The target was glutamyl-tRNA amidotransferase from Candidatus Roizmanbacteria.

Target sequence: MIIQKLQDDLIASLKSHQQNRVDIVRLMIAEIKNARIAKMDDLTGDEEVAVLKKMNKKLKEALEMFEKAGRTDLVEHNRTQLAIVQEYMPTEMTDEDLEKAISALIEHNQETFSAQPKSIIGIAMKSLSLQAEPSRIMAALQKRM

Starting minibinder sequence: DEEEEEEEELEFLALLMFIVLSALEENGVPPDDRKKVPAVIVEKLDEGKSVDEVMEGLIEVIEELLGGSPDYDYLVRVLRRRAREYRRRRR

Here is the predicted structure of the unmutated complex.
């Protein structure tokens, strides 16, 4: 679970006096805890990833504003925050791994795919969208249709 | 030391900016209004204002966008707590 790694890394960051990292790690923990409270139940690992993806998007929006204002110093610090958040997010799937995952999904759902090939789109998006951009998933599926 | 202090100030302001943007988004504030947050930071820093003056500018923007909401009072308390923690670390 991402929350456990963040809690362990908070302690390590405090011991090593990395205050900037401490602050960002605390924010990630707070966002995950807030999401758990809103759900009124424990989060899945995928739900934790979704929280971090929202944080990443907000930081990118702010970065665009600082770039337009010509404040490269603020851009650099915003990118540092972004990099720390991204340490806890899954990496984007390679093309090879995506093709393997799509093939496995089709094989596992052969009856559905044979009867209604477009039905696999929803299954694939639900399964893979946290690890691959939806456009890449769609492109890989269209090759099989 | 002066370069290190400036770096710490910019890091702290980036942190405050993220906290405010997150709260505004959760309260349904549209993107065009949320852009006022980084804009006030740039404005105050270009004027040579202190971190405290930048934070007061942030609070003014938050009041404009969330005034009358319980979330405004909570957010201001969070920002002021973070500022106190920041000052203590610099002692």
């Amino acid at each position: 679970m991402i929350i456990q790694k963040l809690q362990d890394d908070l302690i390590a960051s405090l011991k090593s006096h990395q205050q900037n990292r401490v602050d960002i790690v605390r924010l990630m923990i707070a966002e995950i805890k807030n999401a758990r409270i809103a759900k009124m139940d424990d989060l899945t690992g995928d739900e934790e990833v979704a929280v971090l993806k929202k944080m990443n998007k907000k930081l990118k929006e702010a970065l665009e504003m600082f770039e337009k204002a010509g404040r490269t110093d603020l851009v650099e610090h915003n990118r540092t925050q972004l990099a720390i958040v991204q340490e806890y997010m899954p990496t984007e799937m390679t093309d090879e791994d995506l093709e393997k995952a799509i093939s496995a999904l089709i094989e596992h759902n052969q009856e559905t795919f044979s009867a209604q090939p477009k039905s696999i789109i929803g299954i694939a998006m639900k399964s893979l969208s946290l690890q691959a951009e939806p456009s890449r998933i769609m492109a890989a599926l269209q090759k099989r249709m | 030391d002066e370069e290190e202090e400036e770096e710490e100030e910019l890091e702290f302001l980036a942190l405050l900016m993220f906290i405010v943007l997150s709260a505004l988004e959760e309260n349904g504030v549209p993107p065009d209004d949320r852009k006022k947050v980084p804009a006030v930071i740039v404005e105050k820093l270009d004027e040579g204002k202190s971190v405290d003056e930048v934070m007061e500018g942030l609070i003014e923007v938050i009041e404009e966008l969330l005034g009358g909401s319980p979330d405004y009072d909570y957010l201001v308390r969070v920002l002021r707590r973070r500022a106190r923690e920041y000052r203590r670390r610099r002692r």

All structures and effects on binding reported here came from computational prediction, not from laboratory measurement.

## Step 1

Mutating the binder from E to D at position 26 and D to K at position 32 was predicted to roughly preserve affinity. The shorter D26 still placed a negative charge near target E31, and position 32 had no consistent target contact with either side chain. The starting design was retained.

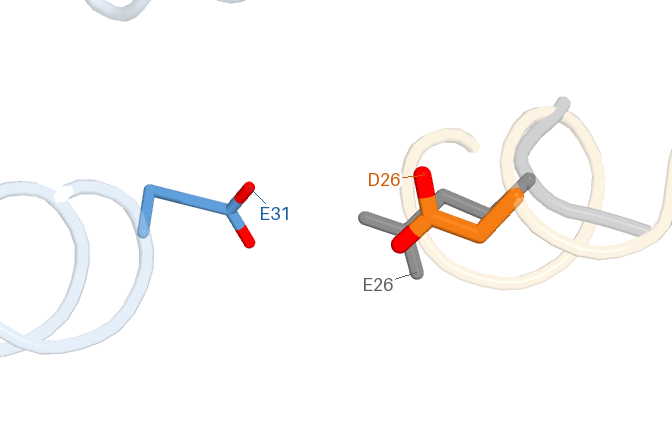
E to D at position 26 beside target E31, with the old side chain gray, the new one orange and target residues blue. Dashes in these pictures mark polar contacts in a single prediction; some don't hold up in repeat predictions, and the text doesn't count them.

## Step 2

The variant with E to K at position 25 and D to S at position 46 was modelled to bind worse and was dropped. Both mutations removed an acid from a salt bridge, E25 with target K58 and D46 with target R71. The variant could not be placed reliably, so its contacts were unknown.

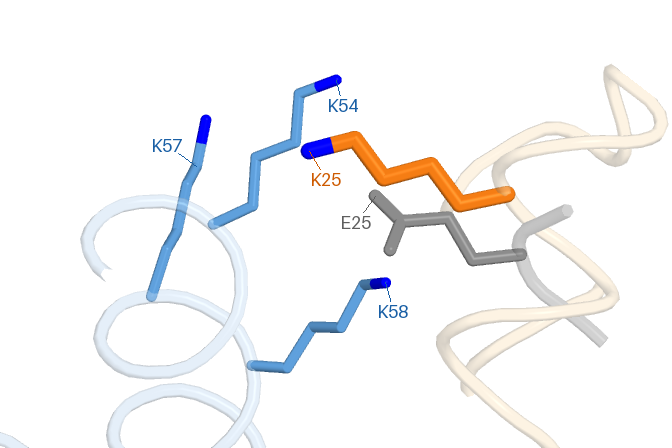
E to K at position 25, with target K54, K57 and K58.

## Step 3

The expected effect on affinity of R to K at position 34 and D to R at position 46 was detrimental. R34 had paired with target E61, and R46 would put a positive charge near target R71, suggesting repulsion. No dependable complex emerged to confirm this, and neither mutation was kept.

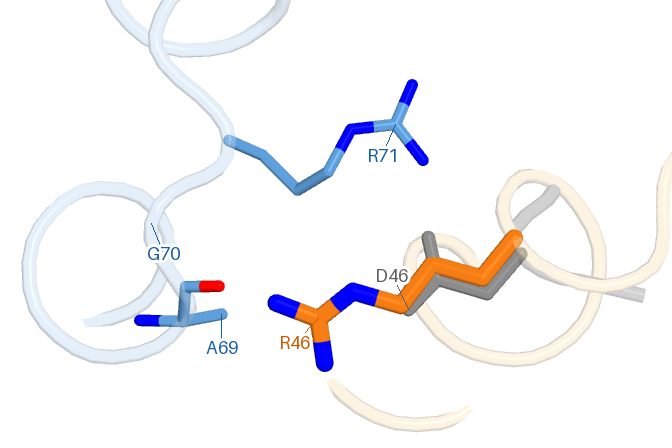
D to R at position 46, overlaid on the earlier design's pose, with target A69, G70 and R71.

## Step 4

M to L at position 17 with D to E at position 46 was predicted to reduce affinity and was rejected. M17 had rested against target A62 and F66; the new binding geometry was uncertain. Both mutations conserved chemical character, so side-chain shape or reach may have mattered at either site.

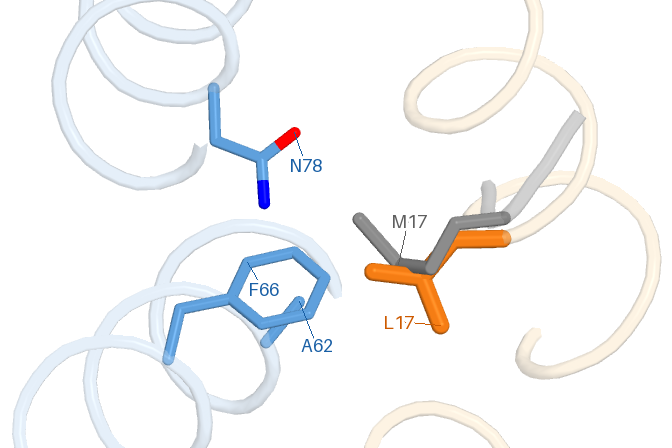
M to L at position 17, with target A62, F66 and N78.

## Step 5

The variant with P to A at position 38 was computed to bind better and became the best design so far. Alanine kept proline's contact with target M65 but not F66, while binder E11 gained a hydrogen bond to target Q81 and binder L21 reached target A62. Alanine suits a helix better than proline, which may have helped the second helix settle.

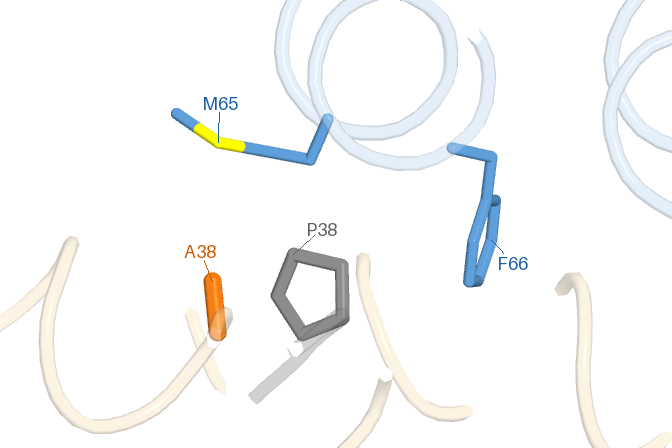
P to A at position 38, with target M65 and F66.

## Step 6

The predicted effect of K to L at position 35 and A to F at position 38 was strongly detrimental, and the pair was discarded. Both original residues had lain against target M65. Phenylalanine may have been too bulky there, but the variant had no reliable placement and neither mutation was tested alone.

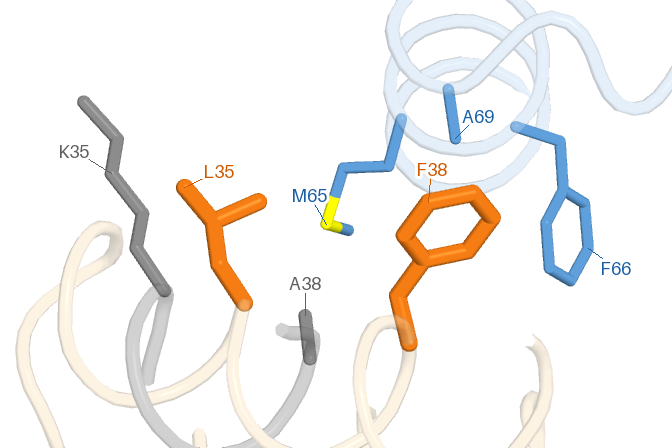
A to F at position 38 and K to L at position 35, with target M65, F66 and A69.

## Step 7

A to V at position 14 with K to A at position 35 was predicted to enhance affinity, and both were carried forward. Where A14 had only grazed the target, V14 packed against its N78 and Q81, plausibly filling spare room. A35 largely gave up lysine's contact with target M65, while binder A38 gained one with target F66. The two contributions could not be separated.

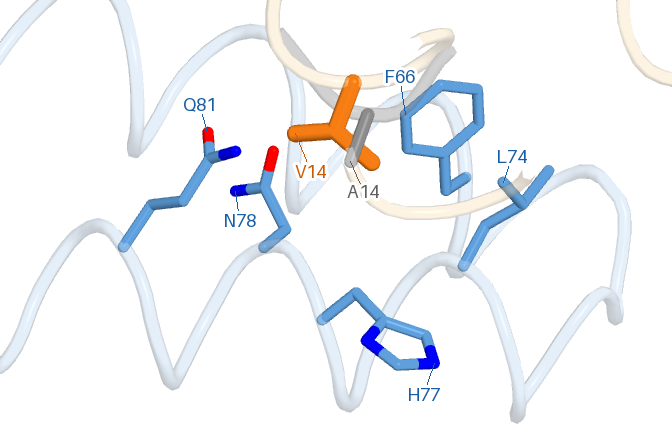
A to V at position 14, with target F66, L74, H77, N78 and Q81.

## Step 8

The variant with L to A at position 45 and R to V at position 89 was modelled to bind far worse and was dropped. L45 had packed against target R71 and L74, whereas alanine scarcely reached R71. V89 still met target Q19 but lost the salt bridge to target D23. Either loss could have contributed.

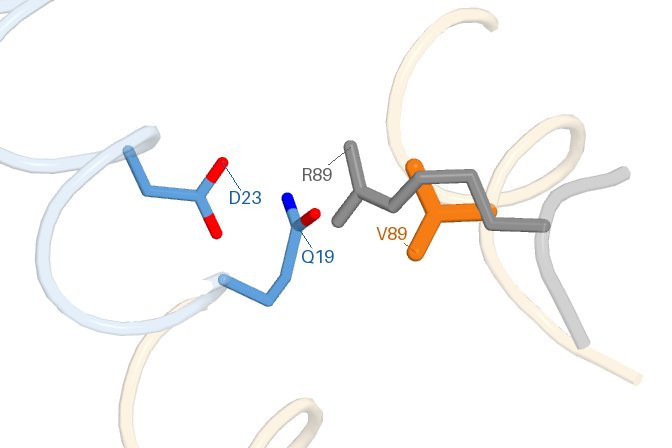
R to V at position 89, with target Q19 and D23.

## Step 9

The expected effect of E to R at position 6 and L to R at position 15 was beneficial, and both were adopted. R6 turned a like-charge approach to target D73 into a salt bridge. R15 exchanged leucine's contact with target D23 for packing against target L27 and a hydrogen bond to target Q81. Arginine's long chain and polar tip appeared to suit this mixed surface.

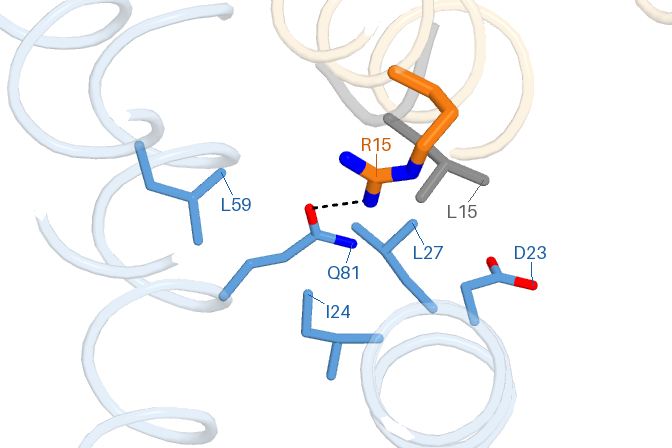
L to R at position 15, with target D23, L27 and Q81 among its neighbours.

## Step 10

Compared with the best design so far, M to Y at position 17 with L to I at position 21 was predicted to reduce affinity sharply and was rejected. M17 and L21 had together covered target E61, A62, M65 and F66. Stiffer side chains may have fitted this patch poorly, although the modelled complex was too uncertain to show it.

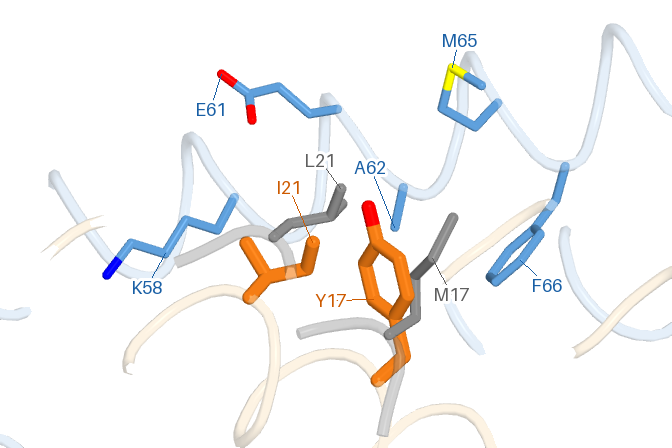
M to Y at position 17 and L to I at position 21, with target E61, A62, M65 and F66.

## Step 11

The variant with E to P at position 11 and F to V at position 18 was computed to bind worse and was set aside. P11 touched target H77 but lacked glutamate's hydrogen bonds to target H77 and Q81. V18 retained target K58 and L59 but no longer reached L27, E31 or M55, suggesting that this site needed a larger side chain.

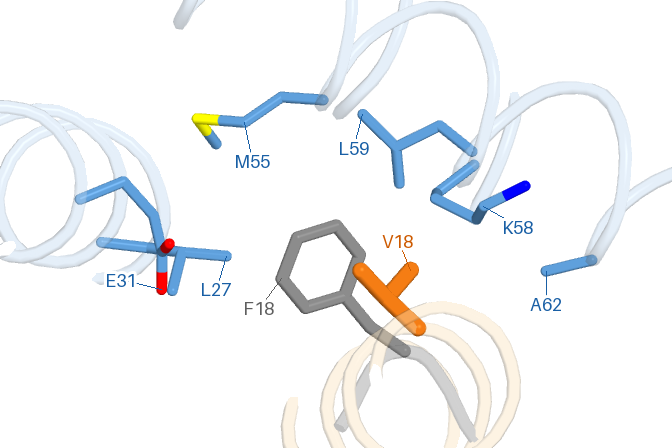
F to V at position 18, with target L27, E31, M55, K58 and L59.

## Step 12

The predicted effect of L to I at position 21, now made alone, was detrimental, so leucine stayed. Isoleucine kept contact with target A62 and M65 but lost E61, and the contacts of binder E11 rearranged. Because the two side chains are equal in size, branching close to the backbone was a likely cause.

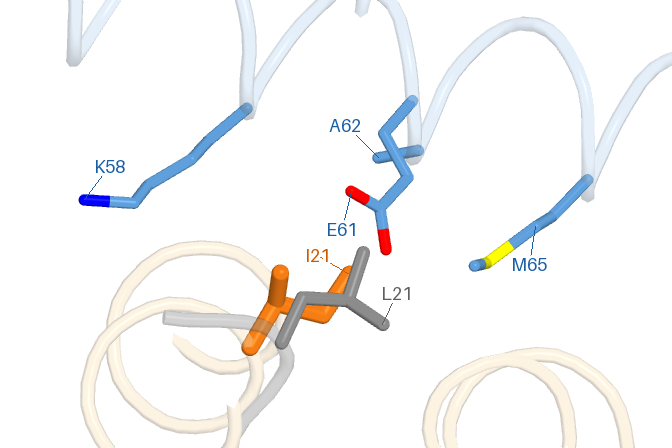
L to I at position 21, with target K58, E61, A62 and M65.

## Step 13

S to V at position 22 was predicted to leave affinity about unchanged. Valine packed against target K58, which serine had only brushed, but binder R6 lost its salt bridge to target D73, among other shifts. Gains and losses may have cancelled, and serine was retained.

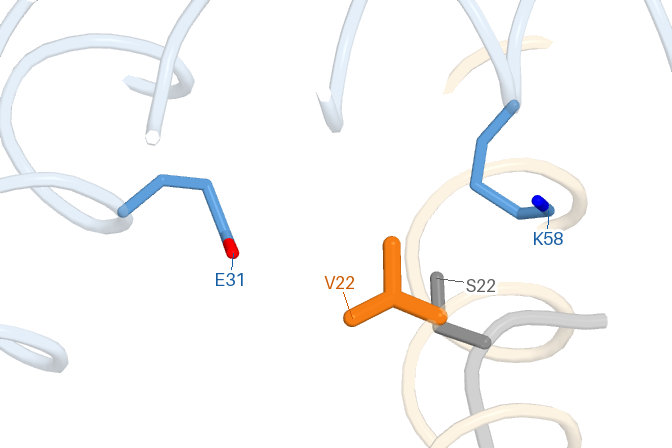
S to V at position 22, with target E31 and K58.

## Step 14

The variant with E to Y at position 11 and A to V at position 38 was modelled to bind worse and was not kept. Y11 lay against target N20, H77, T80 and Q81 without glutamate's hydrogen bonds, and V38 added target F66 to its contact with M65. The extra packing may not have offset the lost bonds and the packing lost by binder L13, V14 and R15.

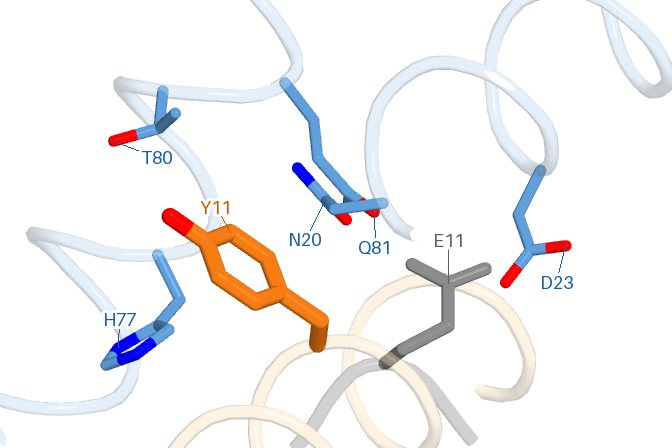
E to Y at position 11, with target N20, D23, H77, T80 and Q81.

## Step 15

The expected effect of E to S at position 7 and R to H at position 15 was detrimental, and both were discarded. S7 lost the hydrogen bond to target H77. H15 contacted target D23 and L27 but made no hydrogen bond to target Q81. Both replacements were perhaps too short to reach these polar partners.

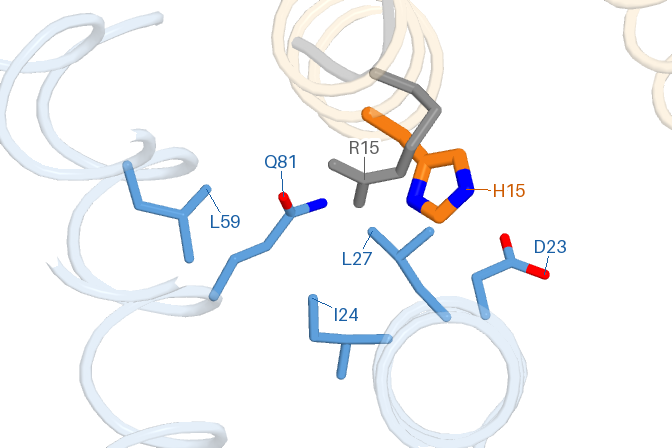
R to H at position 15, with target D23, I24, L27, L59 and Q81.

## Step 16

F to Y at position 18 with P to R at position 31 was predicted to enhance affinity, giving a new best design so far. Y18 kept all of phenylalanine's packing and added a hydrogen bond to target E31. Binder P31 had made only marginal contact with target M65, whereas R31 formed a salt bridge with target E64. Either new interaction could have explained the gain.

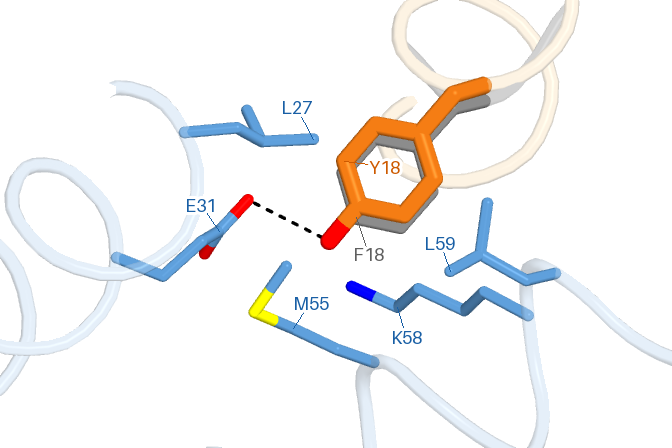
F to Y at position 18, with target L27, E31, M55, K58 and L59.

## Step 17

The variant with E to T at position 7 and E to H at position 11 was computed to bind worse and was rejected. H11 removed a like-charge approach to target D23 and hydrogen-bonded to target Q81 and the N20 backbone. However, neither new residue hydrogen-bonded to target H77 as both glutamates had, which may have outweighed those benefits.

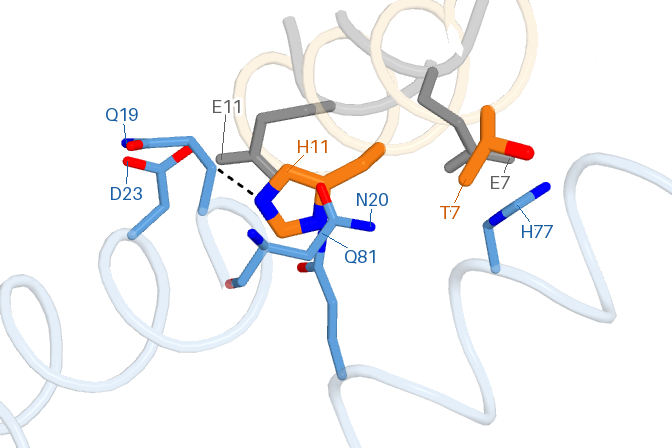
E to H at position 11 and E to T at position 7, with target N20, D23, H77 and Q81.

## Final design and target preferences

The best design overall came from step 16 and was predicted to bind far better than the start. It combined the mutations of steps 5, 7, 9 and 16, and its interface was modelled with confidence.

Final sequence: DEEEEREEELEFLVRLMYIVLSALEENGVPRDDRAKVAAVIVEKLDEGKSVDEVMEGLIEVIEELLGGSPDYDYLVRVLRRRAREYRRRRR

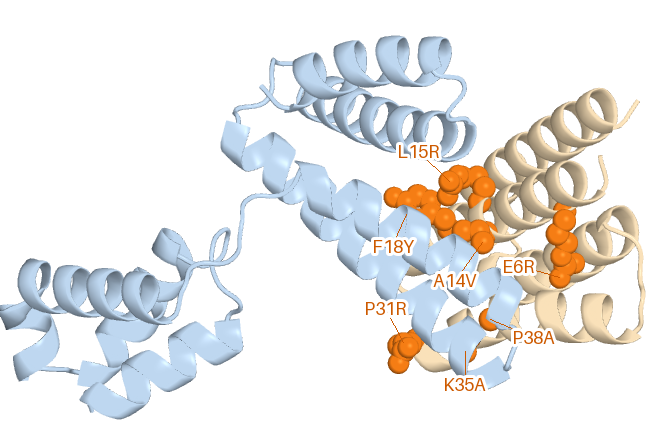
The final complex, with the target pale blue, the binder pale orange and side chains that differ from the start as orange spheres.

The predictions favored a closely fitted, largely hydrophobic core on two binder helices. On the first, L10, L13 and V14 covered the target around L74 and H77, while M17 and L21 covered target A62, M65 and F66. Position 18 suited a large aromatic ring spanning target L27, M55 and L59, with a hydroxyl for target E31. On the second helix, a small alanine suited position 38 against target M65, and I41, V42 and L45 extended the packing across target F66, A69 and R71.

Around this core, the favored designs had long, complementary polar side chains. Binder R6, R31 and R34 paired with target D73, E64 and E61, respectively, and binder E25 and D46 with target K57 and R71. Binder E7, E11 and R15 supplied hydrogen bonds to target H77 or Q81.

The predictions disfavored isoleucine at binder position 21. They also disfavored variants that replaced binder E11 or D46, enlarged A38, substituted M17, or shrank the side chain at position 18 or 45, although those cautions rested on paired mutations.